The target was an HTH cro/C1-type domain-containing protein from Sneathia.

Target sequence: MKYKYQNLKDTIKEKGYMLEYIARELGISPITLNSKIKGTCPFKLPEMYKIIDTLDLKKEDILNIFFEIKSH

Starting minibinder sequence: SKEVRAKFLEIMNEHLPRLKKLAKKFGLSYEELKKFVVNNVAEHVAYDRKMRGEPLTEKEVKEVKKELEKLYDEFMKANP

The predicted pose of the binder on its target:
Amino acid sequence: MKYKYQNLKDTIKEKGYMLEYIARELGISPITLNSKIKGTCPFKLPEMYKIIDTLDLKKEDILNIFFEIKSH
Amino acid sequence: SKEVRAKFLEIMNEHLPRLKKLAKKFGLSYEELKKFVVNNVAEHVAYDRKMRGEPLTEKEVKEVKKELEKLYDEFMKANP
Repeated sequence: MKYKYQNLKDTIKEKGYMLEYIARELGISPITLNSKIKGTCPFKLPEMYKIIDTLDLKKEDILNIFFEIKSH
Repeated sequence: SKEVRAKFLEIMNEHLPRLKKLAKKFGLSYEELKKFVVNNVAEHVAYDRKMRGEPLTEKEVKEVKKELEKLYDEFMKANP
């Protein structure tokens, strides 16, 4: 079973972060963050900006995570 | 619809300057930024509907996204 933002979940793990740490950076609970990653609760734009900054995402990461676009 | 337009304007009026900075920083094309915004606003519209017990069907989500694409083009033309 795949979450809507599975690529985000994978990227957090690959970069060595705990989900709880990311939630704290966004100012939300881990339960709420999991709901947003699953796709049952939408991300607010400032939360997406903060994720991009915290994970040091590049354009290809942003497209793969938030746009569901597979760039080659 | 009035609900879709209201949500779109709420988000765009609050976030347009930051969105332009994001697009410039990462070299996002017009269409890439548009997809980013349309997808996010559509999620918020769908969530608002779900919370009041009136969830959108998959077909209705596609219709909302088409409406948002038109609204985006109109908004950006008026706010170059």

All structures and binding effects described here were computed, and would need to be confirmed by experiment.

The first candidate changed binder Leu19 to Val, Leu28 to Tyr and His44 to Tyr. Leu19 had rested against target Leu45 and Tyr49, and Leu28 against target Lys59, while His44 had touched target Pro42 and Lys44 and hydrogen-bonded to the backbone of target Phe43. Computed binding went down sharply, and the starting design remained the incumbent. The binder could not be placed reliably on the target, so there were no contacts to show which substitution was responsible.

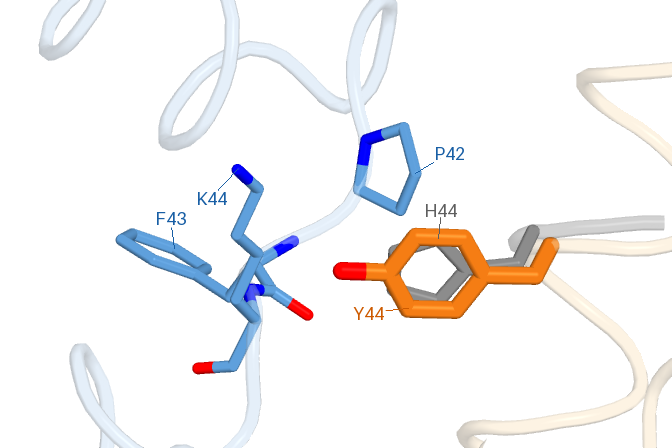
Binder His44 to Tyr beside target Pro42, Phe43 and Lys44, with the old side chain in gray, the new one in orange and target residues in blue. Only one of the repeated predictions is pictured each time, with dashes for its possible hydrogen bonds; the text goes by what most predictions agree on, which may be fewer bonds.

In the binder's second helix, Lys35 to Tyr, Glu43 to Ile and Tyr47 to Phe were tried together. Lys35 had only grazed the target. Glu43 had formed a salt bridge with target Lys4 and a hydrogen bond with target Tyr5, and Tyr47 had covered target Thr40, Cys41 and Pro42. The candidate scored below the incumbent and was dropped. Tyr35 gained packing and hydrogen bonds at target Glu68, but Ile43 met only target Pro42, and Phe47 no longer reached target Thr40. Losing the charge pair may have outweighed the gains, although no substitution was tested alone.

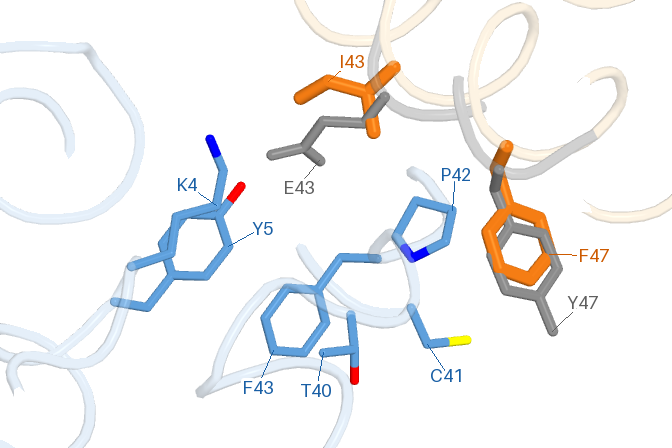
Binder Glu43 to Ile and Tyr47 to Phe, with target Lys4, Tyr5 and Thr40 through Phe43.

The next candidate paired binder Leu28 to Phe with His44 to Gln. Leu28, in a loop, had touched only target Lys59, while His44 had lain along target Pro42 through Lys44. The pair was predicted to stabilize the complex, and this design became the incumbent. Phe28 reached target Ile62, Leu63 and Phe67 as well as Lys59, suggesting that the larger ring covered a hydrophobic patch beyond the reach of leucine. Gln44 kept only the contact with target Pro42, and binder His15 gained a hydrogen bond to target Tyr49.

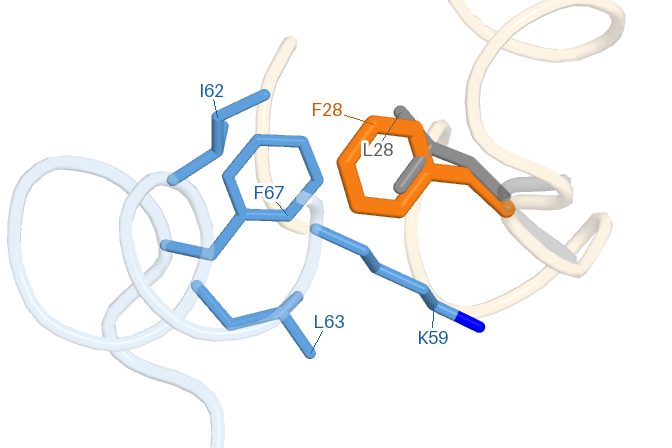
Binder Leu28 to Phe among target Lys59, Ile62, Leu63 and Phe67.

Binder His15 to Asn was then combined with the reversion of Phe28 to Leu. His15, in the first helix, had contacted target Leu45, Pro46 and Tyr49, and Phe28 had occupied the patch just described. Computed binding stayed about level, so the incumbent was kept. Leu28 again touched only target Lys59. Asn15 retained the hydrogen bond to target Tyr49, binder Leu19 regained contact with that tyrosine, and binder Gln44 bonded to the backbone of target Phe43. A gain and a loss may have cancelled.

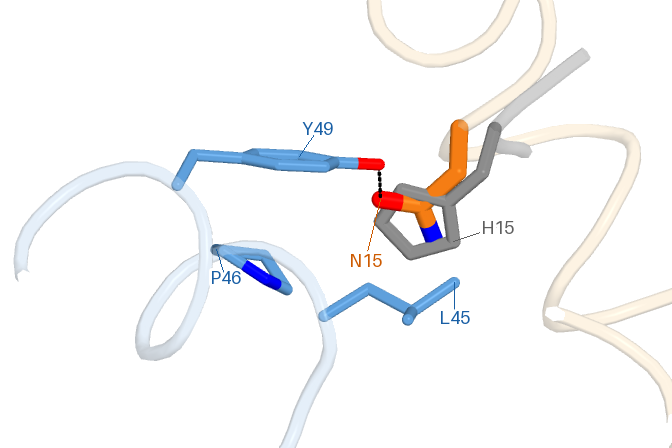
Binder His15 to Asn near target Leu45, Pro46 and Tyr49.

Binder His15 to Asn was also made alone, again replacing the ring that had touched target Leu45 and Pro46 and bonded to target Tyr49. This candidate scored above the incumbent and replaced it. Asn15 packed against target Leu45 and Tyr49 while keeping the hydrogen bond, and the added contacts of binder Leu19 and Gln44 reappeared. The smaller amide probably let its neighbors settle more closely. Because this candidate differed from the previous one only at binder position 28, the comparison also favored Phe over Leu there.

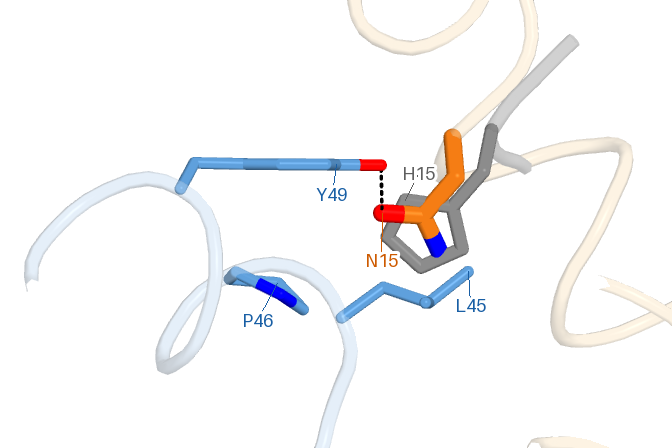
Binder His15 to Asn, shown with target Leu45, Pro46 and Tyr49.

Binder Tyr47 to Trp enlarged the ring lying over target Thr40, Cys41 and Pro42. Expected affinity was essentially unchanged, and tyrosine was retained. Trp47 met the same residues, so this target loop apparently had little more to offer a larger ring.

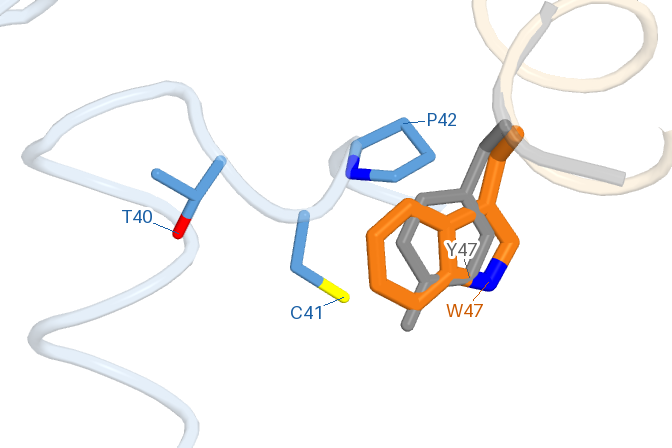
Binder Tyr47 to Trp beside target Thr40, Cys41 and Pro42.

Binder Phe36 to Arg altered a second-helix residue that had sat against target Leu45, Met48 and Phe67. The substitution was predicted to destabilize the complex greatly and was rejected. Arg36 still touched target Met48 and Phe67 and bonded to the backbone of target Phe66, but it left target Leu45, and binder Gln44 lost its bond to the target backbone. The likely cost was that of removing a charged group from water and placing it among nonpolar side chains.

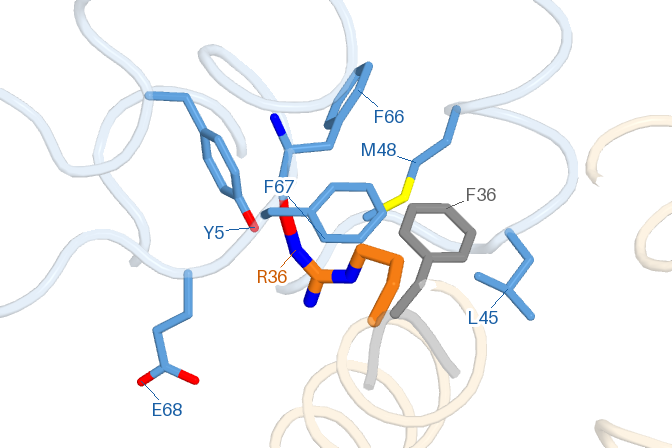
Binder Phe36 to Arg, with target residues including Leu45, Met48, Phe66 and Phe67.

Another candidate joined binder Arg18 to Gln with Gln44 to Lys. Arg18 had leaned on target Tyr49, and Gln44 had touched target Pro42 and bonded to the backbone of target Phe43. Computed binding went down, leaving the incumbent in place. Both new residues kept those interactions, so the contacts did not explain the decline. One possibility was that a positive charge at binder position 44 sat poorly near the target's own Lys44.

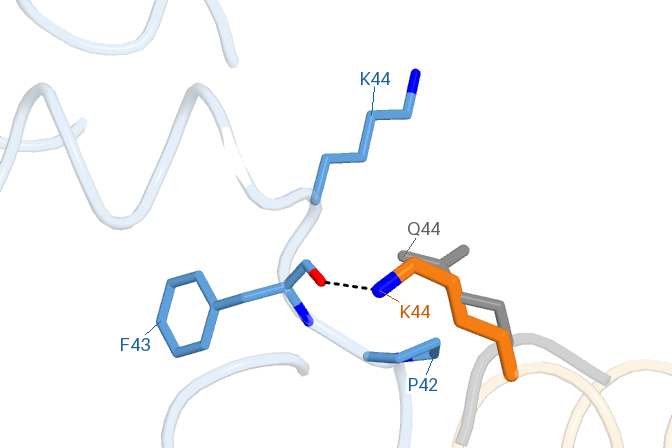
Binder Gln44 to Lys alongside target Pro42, Phe43 and Lys44.

At the end of the binder's first helix, Phe26 to His replaced a ring that had contacted target Ile52, Lys58, Lys59 and Ile62. The candidate scored about even with the incumbent and was not adopted. His26 kept only target Ile62, and the contacts left it unclear why the reduced packing was tolerated.

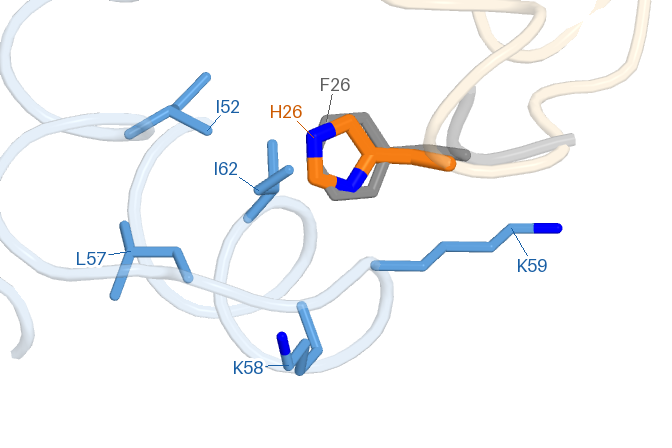
Binder Phe26 to His near target Ile52, Leu57, Lys58, Lys59 and Ile62.

Binder Arg18 to Gln, Phe36 to Leu and Ala46 to Lys were introduced together. Arg18 had touched target Tyr49, Phe36 had met target Leu45, Met48 and Phe67, and Ala46 had made no lasting contact. The combination was expected to enhance affinity, and all three substitutions were carried forward. Gln18 stayed on target Tyr49, Leu36 touched only target Phe67, and Lys46 found no steady partner. No new contact accounted for the gain, and no single substitution could be credited. Unlike arginine, however, leucine kept position 36 nonpolar, which may explain why it was accommodated.

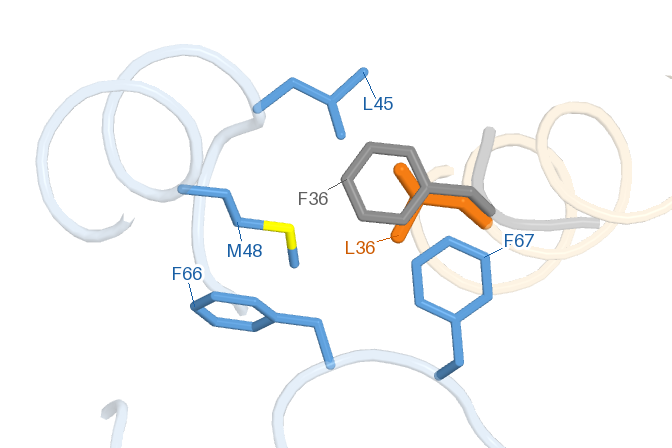
Binder Phe36 to Leu with target Leu45, Met48, Phe66 and Phe67.

Binder Asn39 to Arg lengthened a second-helix side chain that had only brushed target Glu68. It was predicted to destabilize the complex, and asparagine stayed. Arg39 hydrogen-bonded to the backbones of target Phe66 and Phe67 but also came close to target Lys4. Repulsion between the positive charges plausibly cost more than the new bonds returned.

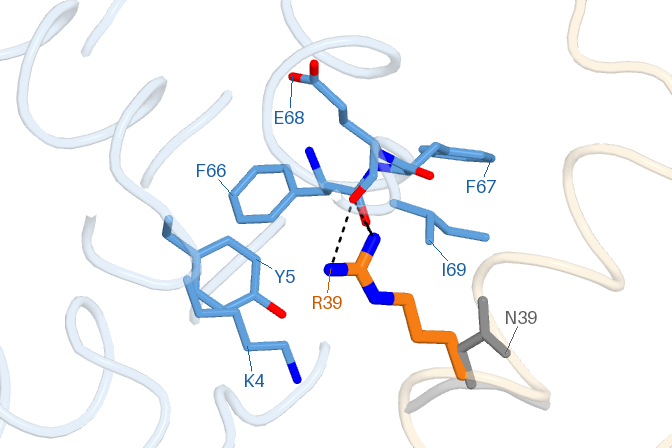
Binder Asn39 to Arg, with target Lys4, Tyr5 and Phe66 through Ile69.

Binder Leu68 to Ile, in the third helix, was paired with Pro80 to Gln at the chain's end. Neither original residue had steadily touched the target. Computed binding hardly moved, and the incumbent stood. The replacements also stayed clear of the interface, although binder Leu36 picked up a contact with target Leu45.

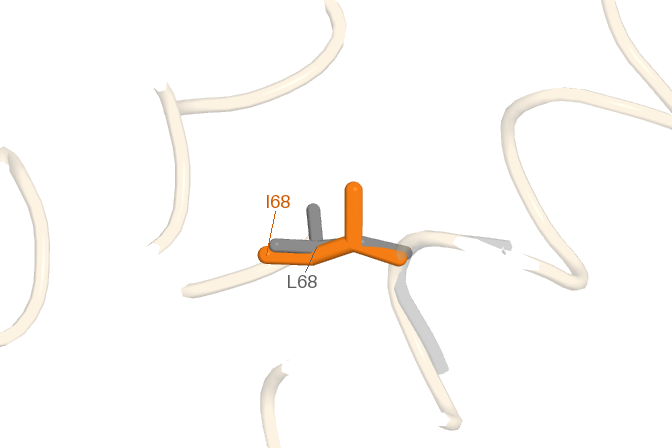
Binder Leu68 to Ile, with no target residue near enough to draw.

Binder Ala6 to Lys and Glu10 to Lys changed first-helix positions that had no persistent target contact. The candidate scored on a par with the incumbent and was set aside. Neither lysine engaged the target, suggesting that the added positive charge was too distant to matter.

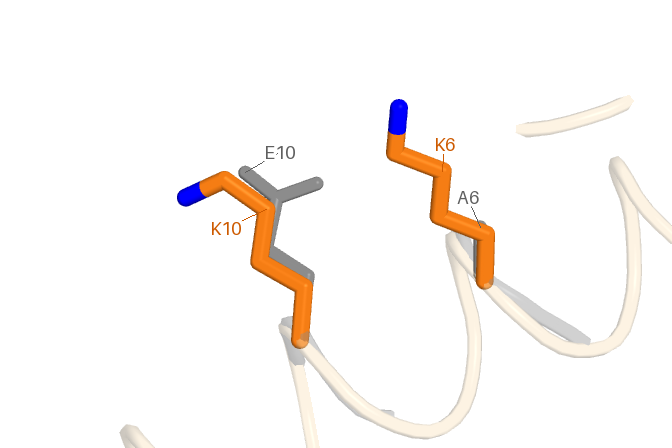
Binder Ala6 to Lys and Glu10 to Lys, with no target residue close enough to show.

Binder Phe26 to Gln was next combined with Leu36 to Ile. Phe26 had lain against target Ile52, Lys58, Lys59 and Ile62, and Leu36 against target Phe67. The pair was expected to reduce affinity and was discarded. Gln26 bonded to the backbones of target Leu57 and Lys59 but left target Ile52. Ile36 still met target Phe67, whereas binder Phe28 no longer did. The new polar bonds may have been a poor exchange for aromatic packing, though the differently branched isoleucine could also have contributed.

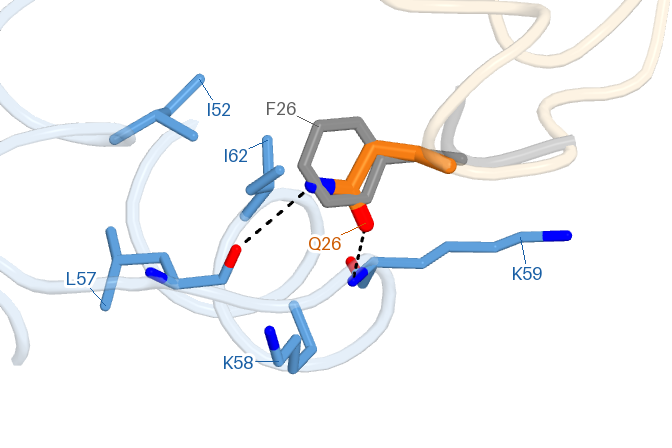
Binder Phe26 to Gln beside target Ile52, Leu57, Lys58, Lys59 and Ile62.

The same binder positions were varied as Phe26 to Leu and Leu36 to Phe, starting again from contacts around target Ile52 and Ile62 and with target Phe67, respectively. This candidate scored below the incumbent, which was retained. Leu26 only skimmed the target. Phe36 reached target Leu45, Met48, Ile62 and Phe67, but binder Phe28 lost target Leu63 and Phe67. Loss of the ring at position 26, competition between the rings at 28 and 36, or both could have been responsible.

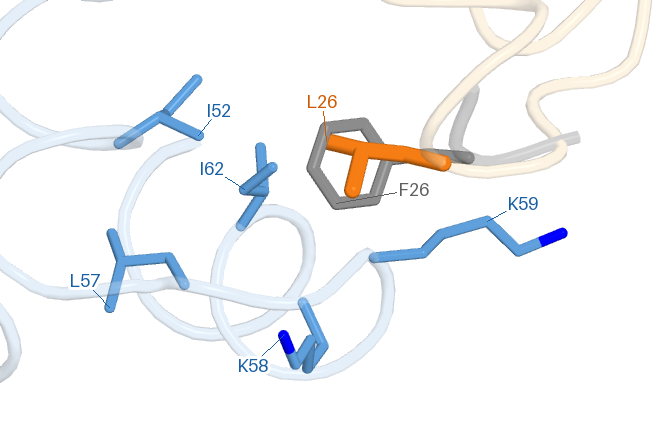
Binder Phe26 to Leu, shown with target Ile52, Leu57, Lys58, Lys59 and Ile62.

Binder Ala78 to Lys altered a third-helix residue that had no regular contact with the target. Predicted stability was about the same, and the substitution was not kept. The lysine likewise found no partner on the target.

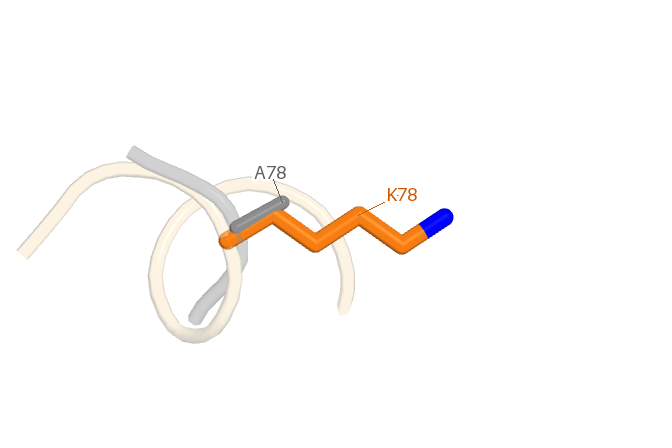
Binder Ala78 to Lys, with no target residue within drawing range.

Binder Ala6 to Lys and Glu10 to Lys were tried again, now with Val41 to Ile in the second helix. None of the original residues had consistently touched the target. Computed binding held roughly steady, and the incumbent remained. The new side chains also made no lasting target contact, which probably explained the lack of effect.

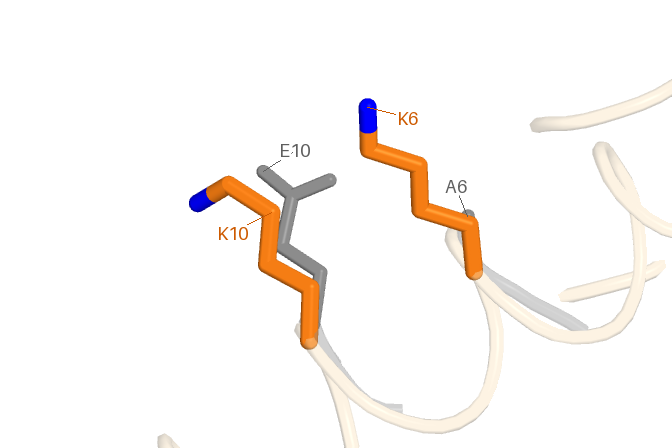
Binder Ala6 to Lys and Glu10 to Lys, without any target residue near enough to appear.

The best design overall carried His15 to Asn, Arg18 to Gln, Leu28 to Phe, Phe36 to Leu, His44 to Gln and Ala46 to Lys, and its computed binding was far above that of the starting design.

Final minibinder sequence: SKEVRAKFLEIMNENLPQLKKLAKKFGFSYEELKKLVVNNVAEQVKYDRKMRGEPLTEKEVKEVKKELEKLYDEFMKANP

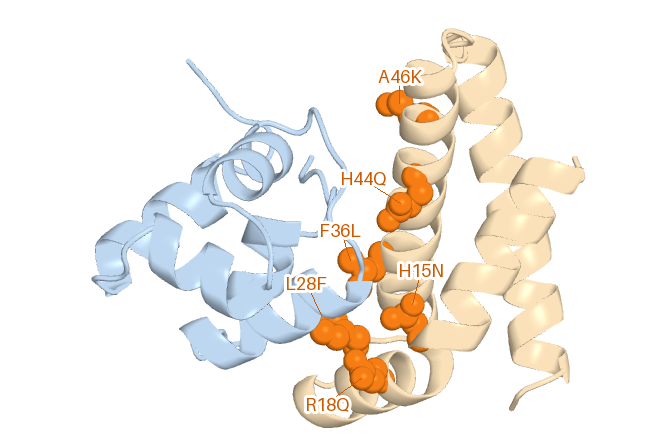
The whole final complex, with the target in pale blue, the binder in pale orange and side chains that differ from the start as orange spheres.

Taken together, the predictions favored nonpolar side chains over the target's hydrophobic surface at Ile52, Ile62, Leu63 and Phe67, supplied by binder Phe26, Phe28 and Leu36. Phenylalanine was preferred to leucine at position 28. Position 26 seemed to suit a ring, since histidine was tolerated, whereas glutamine and leucine appeared only in paired substitutions that scored lower. Around target Leu45 and Tyr49, the predictions preferred a small hydrogen-bonding amide, binder Asn15, to histidine, with binder Gln18 and Leu19 packing alongside.

The favored design also bonded to the backbone of target Phe43 through the neutral amides of binder Asn40 and Gln44, and covered target Thr40 through Pro42 with an aromatic residue at binder position 47, where tyrosine and tryptophan served about equally. Binder Glu32 and Glu43 paired with target Lys59 and Lys4, respectively, and the backbone of binder Gly27 also bonded to that Lys59. Candidates altered only away from the interface made little difference. The predictions argued most strongly against arginine at binder position 36, plainly against arginine at position 39 near target Lys4, and more tentatively against lysine at binder position 44 or removal of the acid at binder position 43.